# Designing a nanobody against a DUF4442 domain-containing protein

The starting design is a 118-residue nanobody that sits against a DUF4442 domain-containing protein from Verrucomicrobiaceae, using its three binding loops (CDRs) and some framework. Every structure and binding effect described here is computed, not measured.

Target: MDITALPFNQFIGVERATEEGRTLALPEGARYTNHLGTVHASALMSLAEASSGDALIRALGDLPIPIVPVVRRFECKFRKPARGRLTSSASLSYQVCSHLRQSIAAKGRATAEIAVDIHDEADTHVLSAVVEWFIAKH

Starting nanobody: QVQLQESGGGLVQAGGSLRLSCAASGTISRFNLMGWYRQAPGKEREFVATISRRGSTYYADSVKGRFTISRDNAKNTVYLQMNSLKPEDTAVYYCAVWDQILARWPYWGQGTQVTVSS

Modelled complex:
Amino acid sequence: MDITALPFNQFIGVERATEEGRTLALPEGARYTNHLGTVHASALMSLAEASSGDALIRALGDLPIPIVPVVRRFECKFRKPARGRLTSSASLSYQVCSHLRQSIAAKGRATAEIAVDIHDEADTHVLSAVVEWFIAKH
Amino acid sequence: QVQLQESGGGLVQAGGSLRLSCAASGTISRFNLMGWYRQAPGKEREFVATISRRGSTYYADSVKGRFTISRDNAKNTVYLQMNSLKPEDTAVYYCAVWDQILARWPYWGQGTQVTVSS
Repeated sequence: MDITALPFNQFIGVERATEEGRTLALPEGARYTNHLGTVHASALMSLAEASSGDALIRALGDLPIPIVPVVRRFECKFRKPARGRLTSSASLSYQVCSHLRQSIAAKGRATAEIAVDIHDEADTHVLSAVVEWFIAKH
Repeated sequence: QVQLQESGGGLVQAGGSLRLSCAASGTISRFNLMGWYRQAPGKEREFVATISRRGSTYYADSVKGRFTISRDNAKNTVYLQMNSLKPEDTAVYYCAVWDQILARWPYWGQGTQVTVSS
């Protein structure tokens, strides 16, 4: 149940955020930095995708139905150059979560669009994304 | 990273009962979902039952009312109590466990044979 335990996210270095109101984090690191000293676009996108998955896990809760979830669409805007430690925010309202679970139970499938925002070490809003997940019964 | 040890299969007459067990071990110790699938000769593997971490259950229509799934989180073990067995229940039964709800595929056991004679 921990998105940071997925092998790709471990490889990238995704961590739990400790900051209030934040979901996940990437630490400062030379391996994420481009030739301009700012964080690579791909590192930002990897954090956004992982954060959307974390929100989806919370939304699905204790679902007994075996599912196959896939990302179907990923849209993002790189707002400002990012530096240092990154943190993300992603969540769904209770109403959206309930509808998602009901759709899977009733129809065997559902979609969910999850908004993600990323801030850098200076708390600058550096990325916004919308990740569309498709979920089907296994 | 995950080892699944299945047991409890065998030969039983129609109307009888069997209890399957599957213990999960390895570097992953917490599983979101545990369950059972089965595969009869010449057929596709089919869903039987699953149980969530908090004990919510989901059953195939063909086994509802006859089979009961349960789990012991401390032992990382899932059980399938199979009652009122029919010859149509004859199959290899596979344990399935999901370490993450977003995992596209579960970890599979090697299977245990259940044979129901009439």

Numbering is sequential along each chain, not by an antibody scheme. The binder's CDR2 lies along the target loop from Asp62 to Pro66. CDR3 meets the target's N-terminus and a nonpolar patch around Ile57, while framework residues reach target Pro66 and His138. This design is the first baseline, the best so far against which a variant is compared.

1. In short, what is the expected effect of p.Ser52Ile on binding? It is expected to diminish binding greatly. Binder Ser52, in CDR2, hydrogen-bonds to target Asp62 and rests against it and Pro64. The variant has no reliable placement on the target. Isoleucine removes the hydroxyl and adds branched bulk, which probably suits this acidic spot poorly.

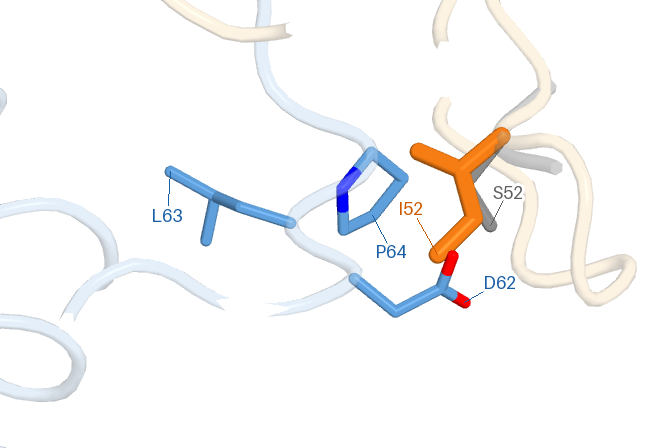
The p.Ser52Ile variant is laid onto the earlier pose, with the old side chain gray, the new one orange, and target Asp62, Leu63 and Pro64 blue. Here and below, any dashes link polar atoms that lie close in one sampled model; the description keeps to bonds found in a majority of the models.

2. Does the p.Arg54Asp variant hold the target more tightly? Seemingly not; its predicted grip loosens sharply. Binder Arg54, in CDR2, lies against target Asp62 and hydrogen-bonds to it through its own backbone. No dependable pose emerges after the edit, plausibly because the new negative charge repels Asp62.

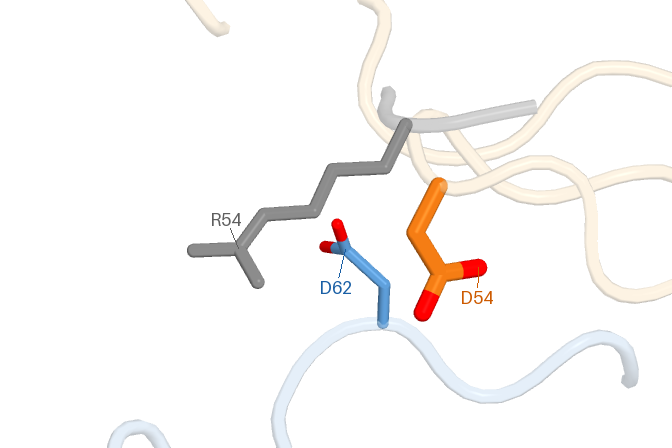
The p.Arg54Asp edit is shown beside target Asp62.

3. Does p.Gly55Asp + p.Leu102Phe + p.Arg104Lys damage binding? It does; predicted binding suffers. Binder position 55 loses its faint touch on target Asp62. In CDR3, Phe102 keeps leucine's contacts with target Leu56, Ile57 and Pro69 but trades Gly53 for Ile3 and Leu6. Binder position 104 leaves target Val70 and bonds through its backbone to His138. Other contacts lapse, including binder Gln100's hydrogen bond to target Asp2, and no single edit can be blamed.

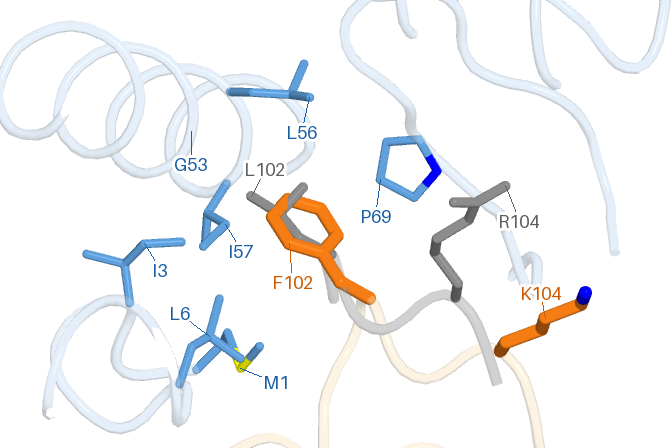
The p.Leu102Phe + p.Arg104Lys edits appear with target residues including Ile3, Leu6, Leu56 and Ile57.

4. What is the impact of p.Thr57Ser + p.Gln100Gly + p.Leu102Trp on binding strength? Computed strength decreases steeply. Binder Thr57 only grazes the target, but Gln100 lies against target Met1, Asp2 and Leu6. Glycine removes that side chain, while tryptophan may crowd the patch around target Ile57. Either could explain why the variant finds no convincing position.

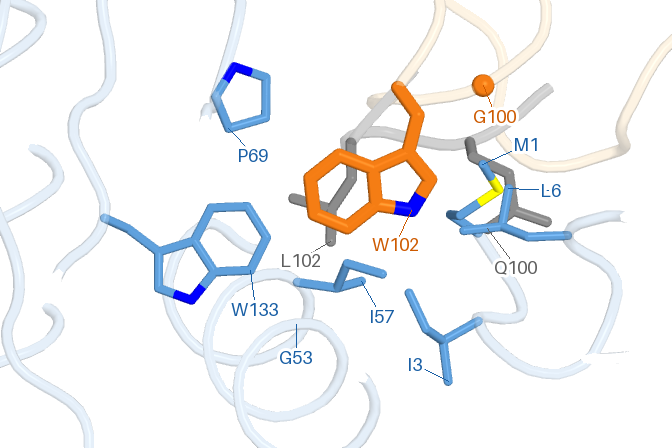
The p.Gln100Gly + p.Leu102Trp edits are drawn with target residues including Met1, Leu6, Ile57 and Trp133.

5. Compared with the baseline, does p.Thr57Ile improve binding? No, modelled binding is on a par, and the edit is not kept. Either side chain just brushes target Pro64, which suggests a peripheral position. Binder Tyr58 gains packing against target Lys137, while binder Ser52 loses its packing and Arg54 its backbone bond to target Asp62, with little net effect.

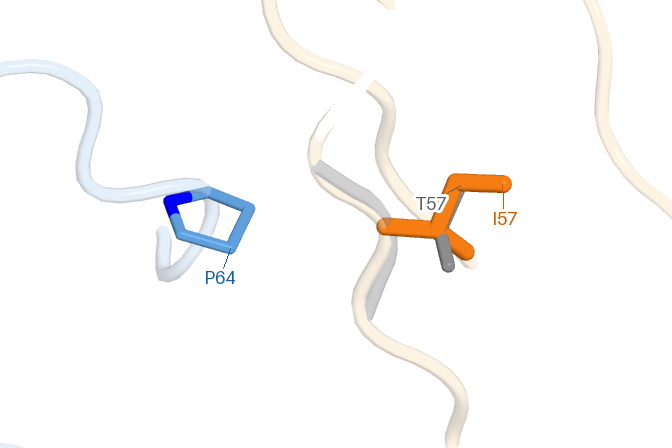
The p.Thr57Ile edit is shown near target Pro64.

6. Does p.Ser52Met + p.Leu102Trp + p.Ala103Tyr strengthen or weaken the complex? It is predicted to weaken it severely. Methionine cannot replace the serine hydroxyl that bonds to target Asp62, and two large rings enter CDR3, one where alanine scarcely reaches target Ile67. Crowding is plausible, but the pose is too uncertain to show it.

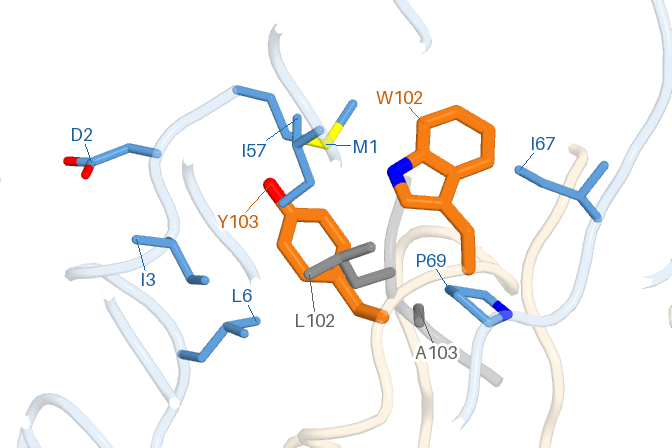
The p.Leu102Trp + p.Ala103Tyr edits appear with target residues including Ile57, Ile67 and Pro69.

7. What effect should we expect from p.Leu33Ser + p.Ser52Pro + p.Arg54Ser? Binding is expected to diminish greatly. Binder Leu33, in CDR1, covers target Pro64 and Pro66, and serine offers those rings less nonpolar surface. The other edits alter two partners of target Asp62, with proline also constraining the backbone. The variant cannot be placed reliably, and each edit may contribute.

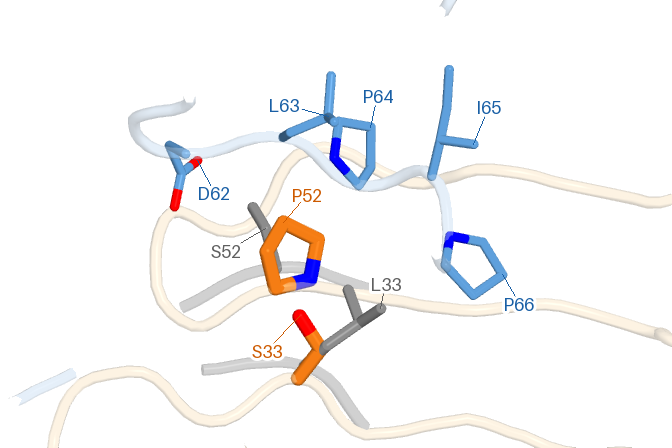
The p.Leu33Ser + p.Ser52Pro edits are laid onto the earlier pose beside target Asp62 through Pro66.

8. Does the p.Arg54Phe + p.Gly55Lys + p.Arg104His variant hold on more tightly? Seemingly not; its modelled grip is far looser. It gives up the binder arginines that meet target Asp62 and Val70, along with a glycine that may help CDR2 turn. With no trustworthy pose, the contacts cannot say which matters most.

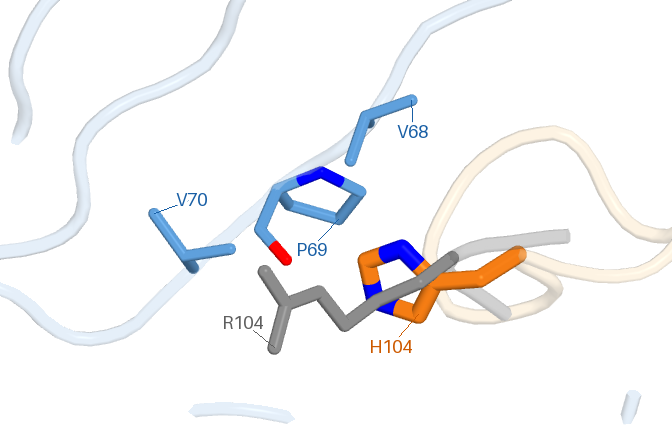
The p.Arg104His edit is shown with target Val68, Pro69 and Val70.

9. Does p.Ser52Ala harm binding? It does; predicted binding suffers, though less than with isoleucine. Binder Ala52 still rests against target Asp62 and Pro64, but the hydrogen bond is gone. Farther off, binder Gln100 loses its bond to target Asp2, and binder Leu102 leaves target Leu56. Together, the single edits at position 52 suggest that both the hydroxyl and small size matter in this pose.

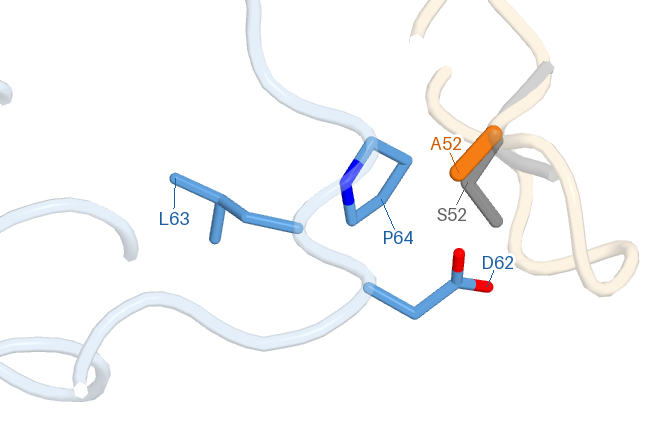
The p.Ser52Ala edit appears beside target Asp62, Leu63 and Pro64.

10. How does p.Asn32Tyr + p.Tyr58Ile + p.Leu102Phe affect binding strength? Predicted strength falls sharply. In the baseline, binder Asn32 touches target Met1, and binder Tyr58 spans target Pro64, Ile65 and Pro66 while hydrogen-bonding to Lys137. Isoleucine has neither the ring nor the hydroxyl for that role. This may be why no clear pose emerges, though the edits are not separated.

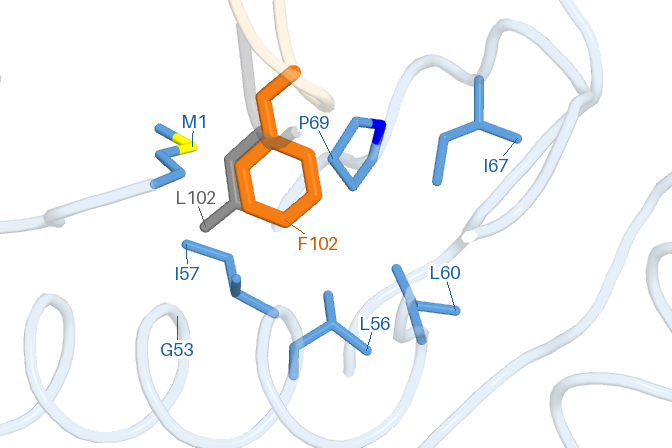
The p.Leu102Phe edit is drawn with target residues including Leu56, Ile57, Leu60 and Pro69.

11. Does p.Gly55Ala bind better than the baseline? No, computed binding is about level, so the baseline stays. Binder Gly55 only skims target Asp62, and alanine makes no lasting contact. A methyl group seems tolerable here but adds nothing.

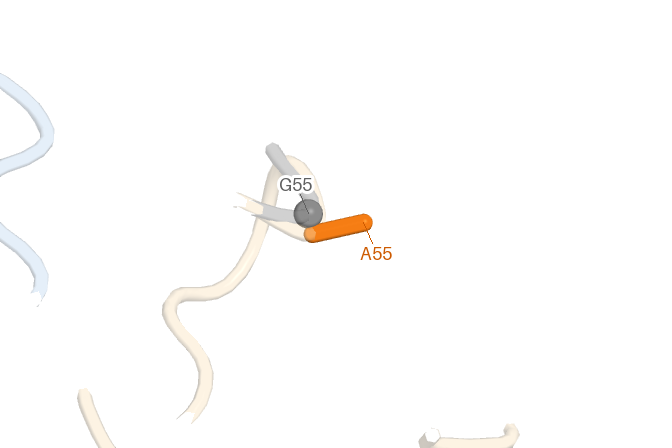
The p.Gly55Ala edit is shown with no target residue close enough to draw.

12. Does p.Thr50Ala + p.Arg54Trp + p.Tyr58Val make the complex stronger or weaker? Much weaker, by prediction. Binder Thr50 hydrogen-bonds to the backbone of target Pro64 and leans on Pro66. Its hydroxyl goes, along with the tyrosine ring at 58 and the positive charge beside target Asp62. The variant has no credible placement, perhaps because so much of CDR2 changes at once.

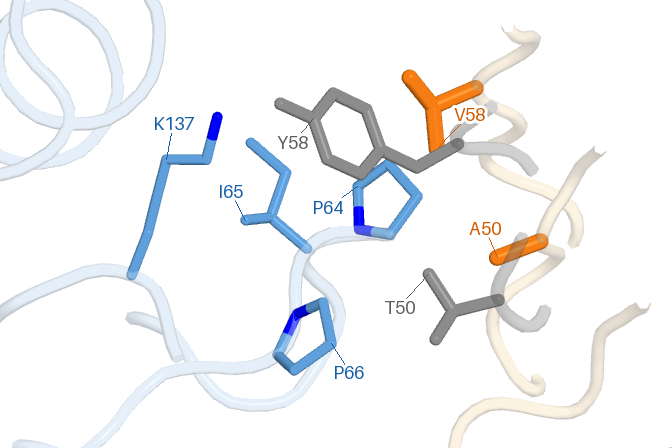
The p.Thr50Ala + p.Tyr58Val edits appear with target Pro64, Ile65, Pro66 and Lys137.

13. What is p.Leu102Gly expected to do to binding? It is expected to diminish it greatly. Binder Leu102 nestles among target Gly53, Leu56, Ile57 and Pro69, and without it the pose becomes uncertain. Glycine offers no side chain and makes the loop more flexible, so either lost packing or a floppier CDR3 could be responsible.

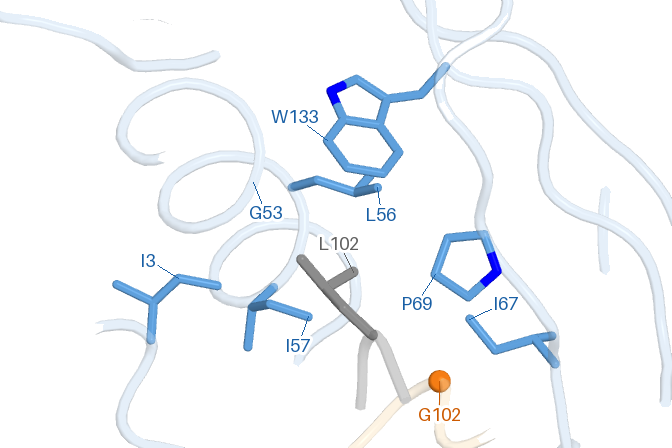
The p.Leu102Gly edit is shown with target residues including Gly53, Leu56, Ile57 and Pro69.

14. Does the p.Arg30Ile + p.Met34Phe + p.Leu102Thr variant hold the target more tightly? Seemingly yes; predicted binding improves, and it becomes the baseline with all three edits. The pose shifts, and binder Thr102 meets target Met1 instead of leucine's patch. Binder Phe31 now reaches target Ile57, binder Trp98 gains target His138, and binder Gln100 bonds to the backbone of target Ile65. Framework Tyr37 and Phe47 lose their contacts. CDR1 positions 30 and 34 make no steady contact before or after, but may shape the loop, so credit belongs to the set.

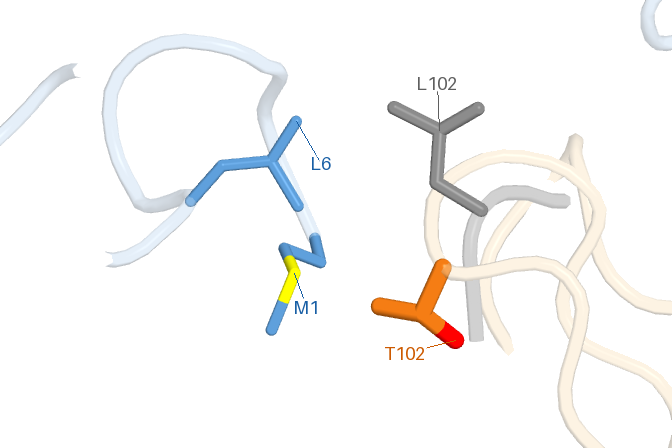
The p.Leu102Thr edit appears near target Met1 and Leu6, with the earlier binder laid onto the variant's pose.

15. Does p.Thr50Ile + p.Trp98Lys + p.Gln100Tyr damage binding? It does; modelled binding suffers badly. Binder Gln100 now hydrogen-bonds to the backbone of target Leu63, Ile65 and Ile67, an arrangement tyrosine is unlikely to reproduce. The variant also drops the hydroxyl that bonds to target Pro64 and the ring lying on target Pro66 and His138. No firm pose remains, and any of these losses could matter.

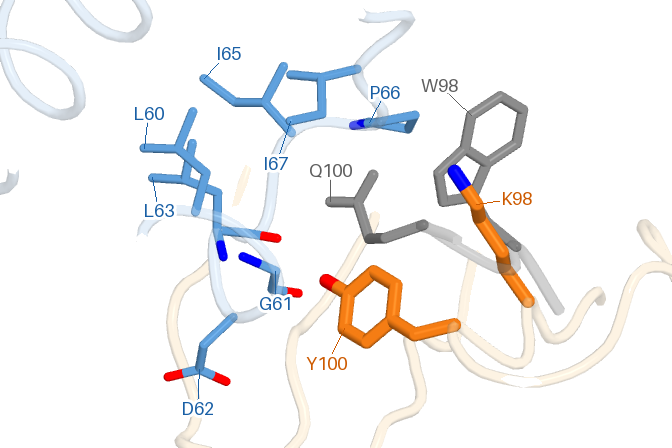
The p.Trp98Lys + p.Gln100Tyr edits are laid onto the earlier pose, with target residues including Leu63, Ile65, Pro66 and Ile67.

16. What impact does p.Phe31Tyr have on binding strength? Predicted strength increases, and the edit is kept. Either CDR1 ring lies against target Ile57 and Gly61. The added hydroxyl shows no new hydrogen bond to the target, and binder Arg54 stops resting on target Asp62, so the contacts do not explain the gain.

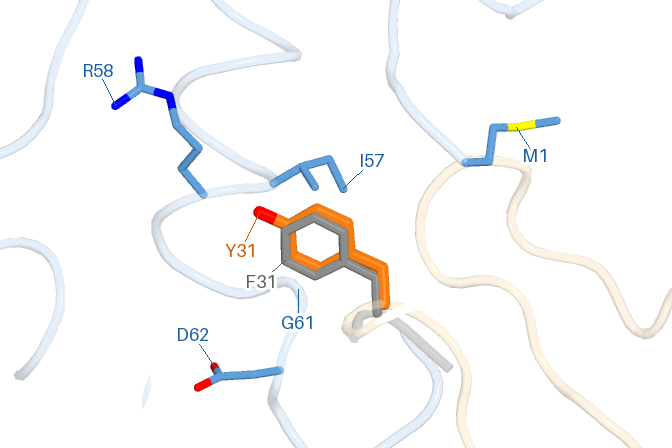
The p.Phe31Tyr edit is drawn with target residues including Ile57, Arg58 and Gly61.

The best design overall carries p.Arg30Ile + p.Phe31Tyr + p.Met34Phe + p.Leu102Thr. It is predicted to bind far better than the start, with a confidently modelled interface.

Final nanobody: QVQLQESGGGLVQAGGSLRLSCAASGTISIYNLFGWYRQAPGKEREFVATISRRGSTYYADSVKGRFTISRDNAKNTVYLQMNSLKPEDTAVYYCAVWDQITARWPYWGQGTQVTVSS

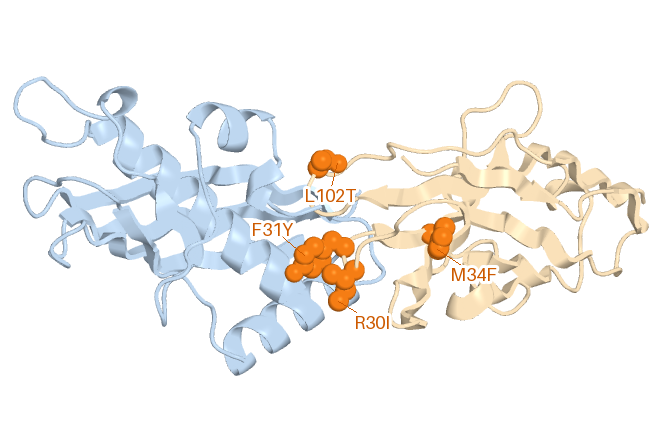
The whole final complex shows the target in pale blue, the binder in pale orange, and side chains that differ from the start as orange spheres.

The predictions favor a binder that covers target Pro64 and Pro66 with nonpolar and aromatic side chains, here Leu33, Tyr58 and Trp98. They also favor polar partners for the nearby target backbone, here Thr50 and Gln100, and a hydroxyl at 58 for target Lys137. These roles are inferred from contacts and combined edits. In the final pose, tyrosine is preferred to phenylalanine at binder position 31, and binder Ile101 and Thr102 cover the target's N-terminus.

In the starting pose, the predictions favor a small hydrogen-bonding serine at binder position 52 and disfavor aspartate at 54 or glycine at 102. Large aromatics at 102 also call for caution, although they appear only alongside other edits.